Biochemist: The target is a HigA2-like protein from Gammaproteobacteria with a helix-turn-helix domain, a fold best known for binding DNA. The binder is a nanobody, and both chains are numbered sequentially from the first residue shown.
Target sequence: MNRVEGVSLVFQINFTVKPHKQKDMIHALMNHSGLMLSDLAVLIGFSIEKMRAVFLREDFFNEEEALKLVQCFCMAFGE
Starting nanobody: DVQLQESGGGLVQAGGSLRLSCAASGSISSFAMRGWWRQAPGKEREFVARIMMFIPDLLADSVKGRFTISIDSAENTLALQMNRLKPEDTAVYYCFAFRRKAYWGQGTQVTVSS

Predicted starting complex, target first:
């Protein structure tokens, strides 16, 4: 069914977001929301410490965390 | 542009309940991120609750078990049900929505007396 395929398309969004792209996605979310990094972390549901570490490229999100970031990004900027 | 307008604030005794509503001029269900922040006099803005598609609702630890966030699609509103209110819940409550850019309401005062 096309509706199932539409939902599947959302789940086909790339789960293997590379570490350098994770920072870029956070940056875009901050710039367009006007939220500080700490507020954005709370809104998405990440610890402020982890979010800051990923933003500074000192760490990266695991697969589950990266999926959440991608979902938020796609919902925020998708058509 | 989307406009957000809060309602339902007021004065209530400790232990009481209030229900805040946030009306949107566009479809509230179409936003990626929707939620409530609050700010007490002399304090920084504090996260209260948010609701997103595909991700479980999130509430601040200080309000878990007392507050509930929901979407009323028929009324096109974001709601915050506040039960067992405490004096420390006294603040201006702001509705927030985000899709491509952020939208903030003007705020509604909630005052909880002892």
């Amino acid at each position: 069914m096309n509706r199932v395929e539409g939902v599947s398309l959302v789940f086909q969004i790339n789960f293997t977001v590379k570490p350098h792209k994770q920072k870029d996605m956070i940056h875009a979310l901050m710039n367009h929301s006007g939220l500080m990094l700490s507020d954005l972390a709370v809104l998405i549901g990440f610890s402020i410490e982890k979010m800051r570490a990923v933003f500074l490229r000192e760490d990266f999100f695991n697969e589950e965390e990266a999926l959440k970031l991608v979902q938020c990004f796609c919902m925020a900027f998708g058509e | 542009d989307v406009q957000l307008q809060e309602s339902g604030g007021g004065l209530v005794q400790a232990g009481g309940s209030l229900r805040l509503s946030c009306a949107a001029s566009g479809s509230i269900s179409s936003f990626a991120m929707r939620g409530w922040w609050r700010q007490a006099p002399g304090k920084e803005r504090e996260f209260v609750a948010r609701i997103m598609m595909f991700i479980p609702d999130l509430l601040a630890d200080s309000v878990k078990g007392r507050f509930t966030i929901s979407i009323d699609s028929a009324e096109n509103t974001l709601a915050l049900q506040m039960n067992r209110l405490k004096p420390e819940d006294t603040a201006v409550y702001y509705c927030f929505a985000f899709r491509r850019k952020a939208y903030w309401g003007q705020g509604t005062q909630v005052t909880v007396s002892s």
How does the starting design sit?

Structural biologist: One caution first: every structure here, and every call on binding, comes from computation, and nothing has been measured. In the model, all three binding loops and part of the framework touch the target. Phe98, in the third loop (CDR3), packs among the target's Leu29, His32, Ser33, Ala76 and Phe77. Beside it, the side chains of Arg99 and Arg100 hydrogen-bond to the target's backbone near its end. Met33 in CDR1 and Met52 in CDR2 lie against the target's Cys72, and Met33 also meets Leu43. The side chain of Arg50 reaches the backbone of Leu43 and Ile44, while Ile55 rests on Lys68. From the framework, Arg45 forms a salt bridge with the target's Asp39.

Biochemist: Take a variant with three mutations: isoleucine in place of Ala32 in CDR1, leucine in place of Met52 in CDR2, and tyrosine in place of Phe98 in CDR3. What is the binding consequence?

Structural biologist: Reduced binding, by a wide margin, is predicted. The starting design remains the best so far. There, Ala32 touches the target's Met75 and Ala76, Met52 touches Cys72, and Phe98 fills its mostly greasy patch. With the mutations, the model no longer settles on a reliable placement. Tyrosine's added polar hydroxyl may suit that patch poorly, but the three changes can't be separated.

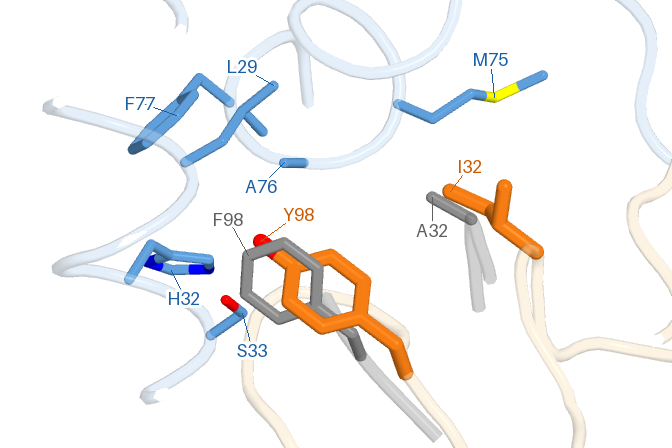
Close-up of tyrosine in place of Phe98 and isoleucine in place of Ala32, near the target's Leu29, His32, Ser33, Met75, Ala76 and Phe77, with old side chains gray, new ones orange and target residues blue. Throughout, dashed lines are the polar contacts of just the one model drawn; some don't hold up in repeat predictions, and the text doesn't count them.

Biochemist: Now leucine in place of Ala32, alone. Does the binder attach to the target better than before?

Structural biologist: No, about as before, according to the prediction, so the starting design stays in place. Ala32 packs on the target's Met75 and Ala76; Leu32 keeps Met75 but loses Ala76. The larger greasy side chain probably gains about as much as it gives up.

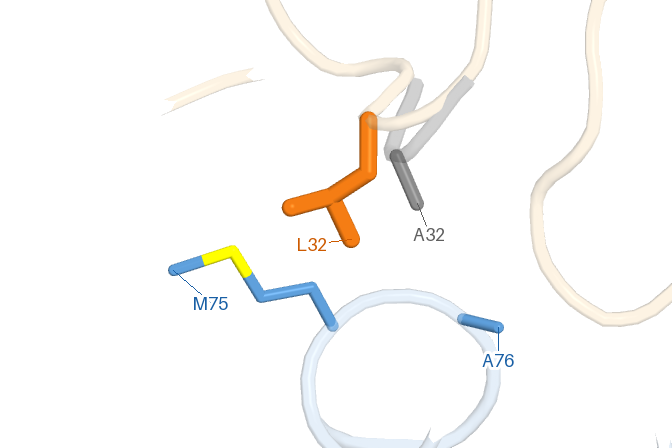
Close-up of leucine in place of Ala32, near the target's Met75 and Ala76.

Biochemist: Next, threonine in place of Ala32, lysine in place of Arg50 in CDR2, and aspartate in place of Arg99 in CDR3. Is this an upgrade over the best design so far?

Structural biologist: No, it's predicted to be a large downgrade, and the starting design is kept. The side chain of Arg50 hydrogen-bonds to the backbone of the target's Leu43 and Ile44, and that of Arg99 to the backbone of Gly78 and Glu79. The variant gives no dependable pose in which to look for either. Aspartate would put a negative charge near the target's negative Glu79, a plausible problem, though the blame can't be divided among the three.

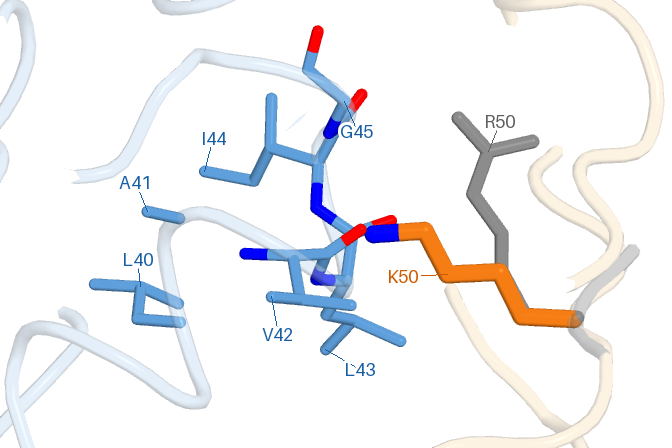
Close-up of lysine in place of Arg50, laid onto the earlier design's pose, near the target's Leu40 to Gly45.

Biochemist: Aspartate in place of Phe98, on its own: affinity-enhancing or affinity-reducing?

Structural biologist: Expected to be strongly reducing; the starting design still leads. Phe98 packs on the target's Leu29, His32, Ser33, Ala76 and Phe77, and with Asp98 the predicted complex loses its definition. The likely reason is that a charged side chain is a poor substitute for an aromatic ring on a largely greasy surface. Here a single mutation carries the whole effect.

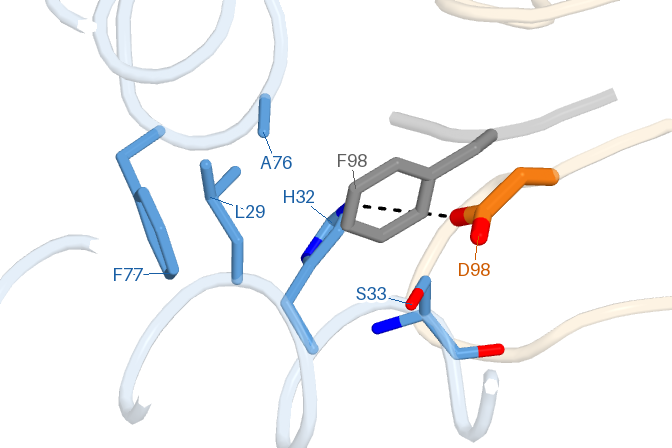
Close-up of aspartate in place of Phe98, near the target's Leu29, His32, Ser33, Ala76 and Phe77.

Biochemist: Consider proline in place of Arg50, leucine in place of Phe98, and serine in place of Arg100 in CDR3. What is the consequence for binding?

Structural biologist: Binding is predicted to be much reduced, and the starting design stays the best so far. Arg50 and Arg100 both send side chains to the target's backbone, Arg100 reaching Phe77, while the backbone of Arg100 also bonds to His32 and Ala76. None of this can be traced in the variant, whose pose is uncertain. Proline and serine are too short to replace an arginine's reach, which may matter, but leucine at 98 could equally be at fault.

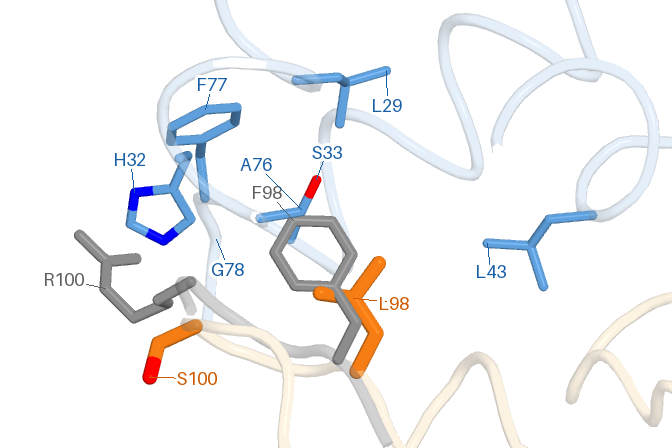
Close-up of leucine in place of Phe98 and serine in place of Arg100, near the target's Leu29, His32, Ser33, Leu43, Ala76, Phe77 and Gly78.

Biochemist: Glutamate in place of Ile55, in CDR2. Does the binder attach better than before?

Structural biologist: Yes, it's predicted to attach better, and this variant becomes the best design so far. Ile55 only packs on the target's Lys68. Glu55 still packs there and adds a salt bridge, so pairing opposite charges is the probable gain. Nearby, Phe47 picks up Leu43 and Met53 picks up Met75.

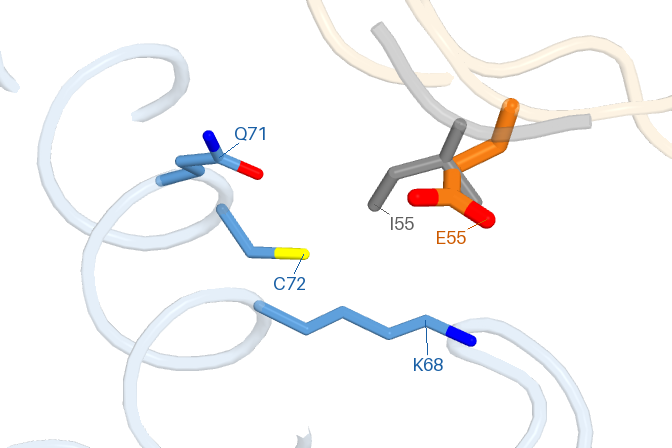
Close-up of glutamate in place of Ile55, near the target's Lys68, Gln71 and Cys72.

Biochemist: Keeping Glu55, try alanine in place of Phe54 and isoleucine in place of Leu58, both in CDR2, with valine in place of Phe96 in CDR3. Is that an upgrade?

Structural biologist: No, it's a large downgrade by prediction, so the Glu55 design stands. Phe54 packs on the target's Met75 and Phe96 on Leu43, whereas Leu58 only grazes Val42, Leu43 and Gly45. The variant's pose can't be trusted. Losing two aromatic rings at once is a reasonable suspect, but nothing here isolates either one.

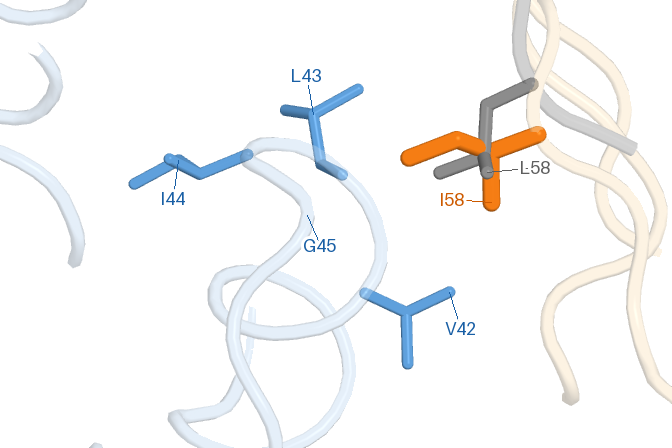
Close-up of isoleucine in place of Leu58, near the target's Val42, Leu43, Ile44 and Gly45.

Biochemist: Lysine in place of Phe96, alone: would affinity be expected to rise or fall?

Structural biologist: It's expected to fall sharply, and the Glu55 design is retained. Phe96 packs on the target's Leu43; with Lys96, the model finds no convincing arrangement. A charged, flexible chain is probably a bad match for a greasy leucine.

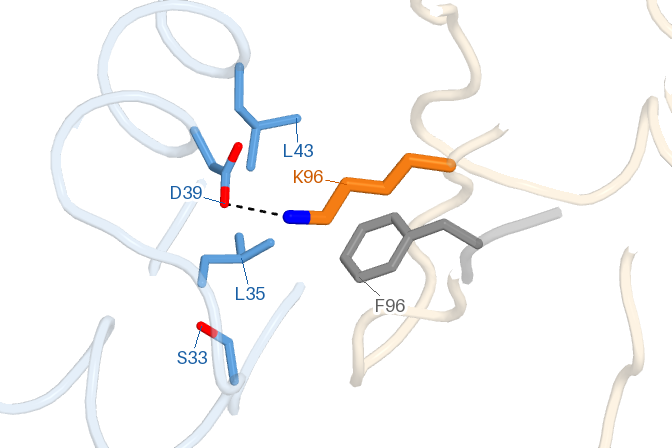
Close-up of lysine in place of Phe96, near the target's Ser33, Leu35, Asp39 and Leu43.

Biochemist: Isoleucine in place of Met33, in CDR1. What does it do to binding?

Structural biologist: Enhanced binding, by a large step, is predicted. The best design so far now carries Ile33 and Glu55. Met33 packs on the target's Leu43 and Cys72, while Ile33 keeps only Leu43. Elsewhere, Arg45 pairs with Asp39 and Met52 reaches Lys68, but Glu55 loses its salt bridge and merely packs on that lysine. These mixed changes don't explain so large a gain.

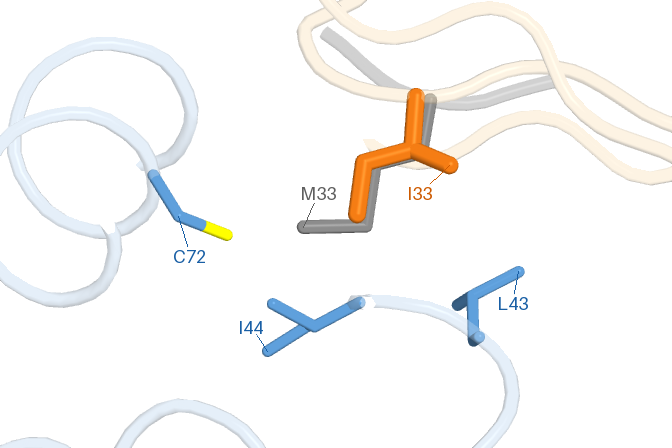
Close-up of isoleucine in place of Met33, near the target's Leu43, Ile44 and Cys72.

Biochemist: On that design, valine in place of Phe96, tyrosine in place of Phe98 and lysine in place of Arg100. Does it attach better than before?

Structural biologist: No, far less well, the prediction says, and the Ile33, Glu55 design is unchanged. In it, Phe96 packs on the target's Leu43, Phe98 holds its usual patch, and the side chain of Arg100 meets the backbone of Phe77 and Gly78 and forms a salt bridge with Glu79. The variant's model is too unsure to show what survives. Lysine keeps the positive charge, so charge loss at 100 isn't the explanation; beyond that, the three mutations stay entangled.

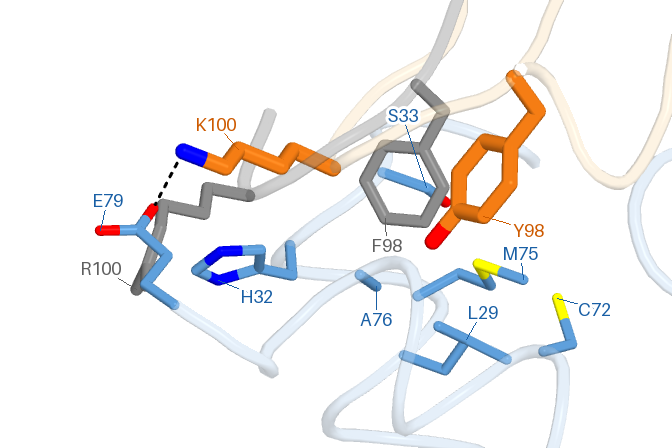
Close-up of tyrosine in place of Phe98 and lysine in place of Arg100, near the target's Leu29, His32, Ser33, Cys72, Met75, Ala76 and Glu79.

Biochemist: Tyrosine in place of Arg100, alone. Upgrade over the best design so far?

Structural biologist: It's a sideways move, as predicted, and Arg100 is kept. Tyr100 gives up the salt bridge with the target's Glu79 and the side-chain hydrogen bond to the backbone of Phe77. It packs on Phe77 instead and still bonds to the backbone of Gly78. The binder's own backbone at this position holds His32 and Ala76 in both versions. Aromatic packing probably offsets the lost charge pairing.

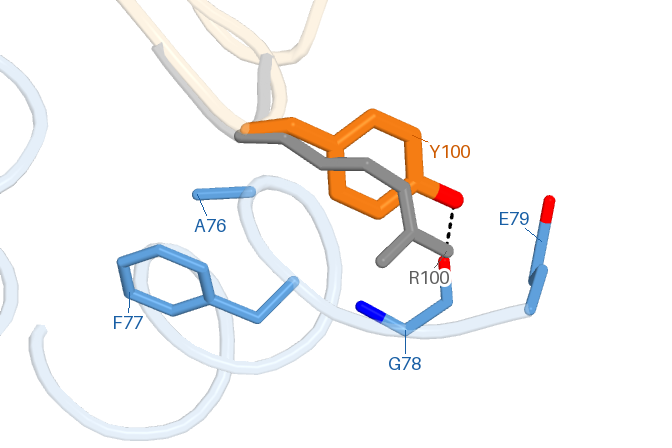
Close-up of tyrosine in place of Arg100, near the target's Ala76, Phe77, Gly78 and Glu79.

Biochemist: Arginine in place of Lys101, the next residue in CDR3. Enhancing or reducing?

Structural biologist: Expected to be neither, so Lys101 stays for now. Both side chains make only glancing contact with the target's His32, and both are positively charged. Little changes, and the prediction reflects that.

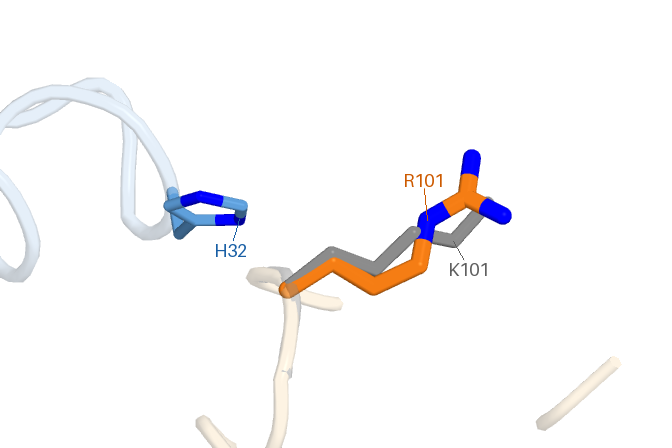
Close-up of arginine in place of Lys101, near the target's His32.

Biochemist: Leucine in place of Arg99. What is the binding consequence?

Structural biologist: Strongly reduced binding is predicted, and the best design so far keeps Arg99. Its side chain hydrogen-bonds to the backbone of the target's Gly78. Leu99 can't make that bond and only skims Met75 and Ala76. Phe98 also loses His32, Phe47 loses Leu43, and Arg100 loses its side-chain bond to the backbone of Phe77. Removing a polar, charged group is the likely root.

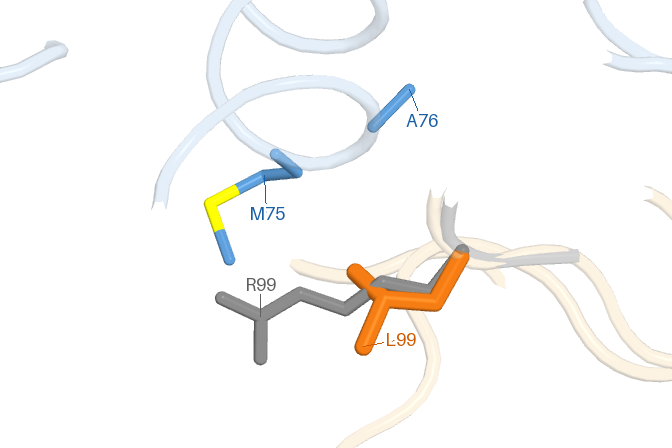
Close-up of leucine in place of Arg99, with the old binder laid onto the new pose, near the target's Met75 and Ala76.

Biochemist: Valine in place of Ile33. Is the binder better attached?

Structural biologist: No, it's predicted to attach much less well, so Ile33 remains. Val33 still packs on the target's Leu43, and Trp104 even gains Leu35, though Arg100 loses its side-chain bond to the backbone of Phe77. Valine is slightly smaller than isoleucine, which may loosen the fit, but the contacts don't account for a drop this large.

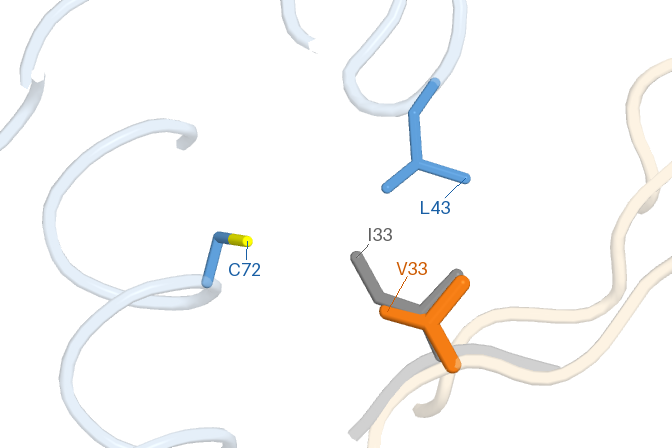
Close-up of valine in place of Ile33, near the target's Leu43 and Cys72.

Biochemist: Now valine in place of Arg34 in CDR1, glycine in place of Met53 in CDR2, and arginine in place of Lys101. An upgrade?

Structural biologist: Yes, it's a predicted upgrade of plain size. The best design so far now carries Ile33, Val34, Gly53, Glu55 and Arg101. The contacts don't explain it: position 34 has no steady contact with the target before or after, Gly53 loses Met75, and Met52 loses Lys68. Arginine at 101 made no difference alone on the previous design, so the gain more likely involves 34, 53 or both, but they aren't separated.

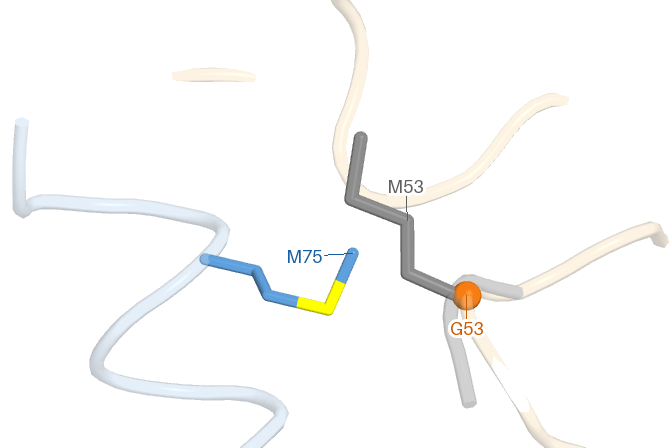
Close-up of glycine in place of Met53, near the target's Met75.

Biochemist: On this design, alanine in place of Met52. Is affinity expected to go up or down?

Structural biologist: Down, and strongly, is the expectation; Met52 is kept. It packs on the target's Ile44 and Cys72, and Ala52 has no lasting contact at all. Glu55 regains its salt bridge with Lys68, yet that doesn't rescue the prediction. Alanine is probably too small to fill the space.

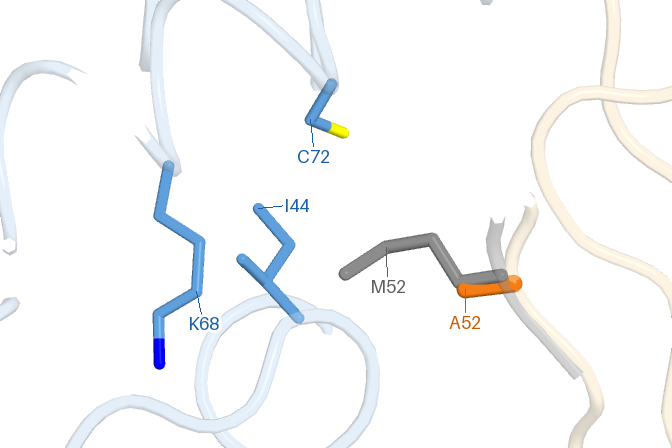
Close-up of alanine in place of Met52, near the target's Ile44, Lys68 and Cys72.

Biochemist: Valine in place of Arg101. How does binding respond?

Structural biologist: Unaltered binding is predicted, and Arg101 stays. Like arginine, Val101 does no more than brush the target's His32. With so little contact, even losing the charge seems to cost nothing.

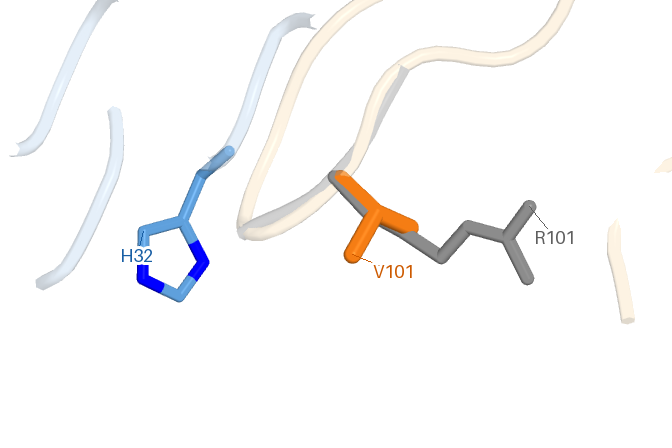
Close-up of valine in place of Arg101, near the target's His32.

Biochemist: Phenylalanine in place of Leu58, proline in place of Arg101 and tyrosine in place of Ala102, the last two neighbours in CDR3. Better attached than before?

Structural biologist: No, much less well, on the prediction, and the best design so far is unchanged. Ala102 packs on the target's Ser33 and shares a backbone-to-backbone hydrogen bond with His32, while Leu58 sits at the edge of the contact. The variant yields no pose worth reading. Tyrosine may be too bulky where alanine fits closely, but proline or Phe58 could also contribute.

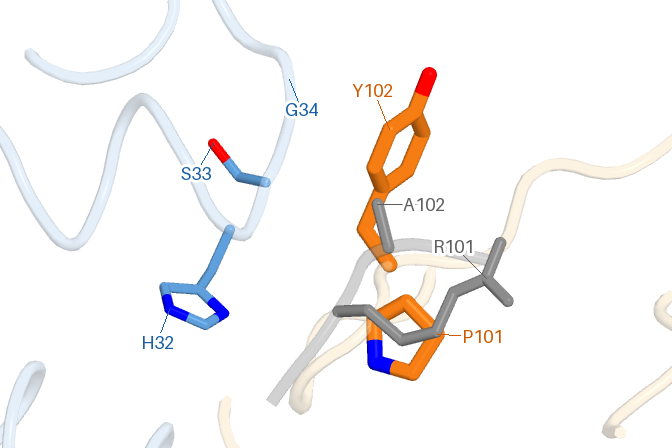
Close-up of tyrosine in place of Ala102 and proline in place of Arg101, near the target's His32, Ser33 and Gly34.

Biochemist: Proline in place of Glu55, tyrosine in place of Phe98 and glycine in place of Arg100. Is it an upgrade?

Structural biologist: No, the prediction makes it a large downgrade, and the previous best holds. Glu55 packs on the target's Lys68, Phe98 on Leu29, His32, Ser33 and Ala76, and the backbone of Arg100 bonds to His32 and Ala76. No reliable complex emerges with all three changed. Proline removes the negative charge facing Lys68, one possible cost among several that can't be told apart.

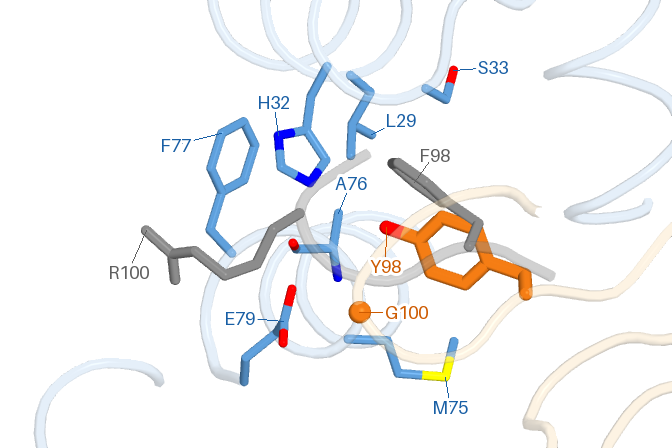
Close-up of tyrosine in place of Phe98 and glycine in place of Arg100, near the target's Leu29, His32, Ser33, Met75, Ala76, Phe77 and Glu79.

Biochemist: So which design finishes as the overall best?

Structural biologist: The one with isoleucine in place of Met33, valine in place of Arg34, glycine in place of Met53, glutamate in place of Ile55 and arginine in place of Lys101. It's predicted to bind far better than the starting design, with a confident modelled interface.
Final nanobody: DVQLQESGGGLVQAGGSLRLSCAASGSISSFAIVGWWRQAPGKEREFVARIMGFEPDLLADSVKGRFTISIDSAENTLALQMNRLKPEDTAVYYCFAFRRRAYWGQGTQVTVSS

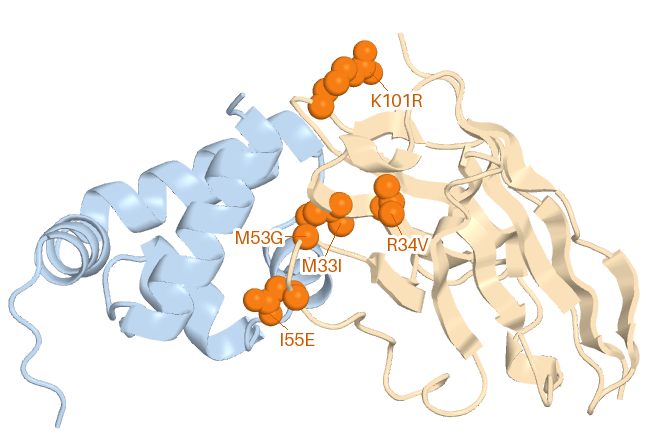
The whole final complex, with the target pale blue, the binder pale orange and the side chains that differ from the start shown as orange spheres.

Biochemist: What does this target want from a binder?

Structural biologist: The predictions favor greasy side chains of the right size at the centre. Phenylalanine suits position 98, against the target's Leu29, His32, Ser33 and Ala76, and position 96, against Leu43. A charged replacement alone is predicted to be very costly at either. Tyrosine and leucine at 98, and valine at 96, appear only in groups that fail, so their own effects stay open. Position 52 wants methionine's bulk against Ile44 and Cys72, not alanine. Position 33 favors isoleucine over both methionine and valine.

Around that core, polar groups matter. Arg99 should stay, to reach the backbone of Gly78; leucine there is predicted to be poor. Arg50 makes similar bonds to Leu43 and Ile44 and is sensibly kept, though it was never tested alone. Glutamate at 55 suits the target's Lys68, even when the modelled salt bridge comes and goes.

Other positions are more forgiving. Leucine is tolerated at 32, tyrosine at 100, and lysine, arginine or valine at 101. Small Ala102 looks worth keeping, with the doubt that tyrosine came with other changes. Valine at 34 and glycine at 53 came in with a predicted gain, but their separate shares are unknown. Above all, avoid putting charge into the greasy centre or trimming the side chains that fill it.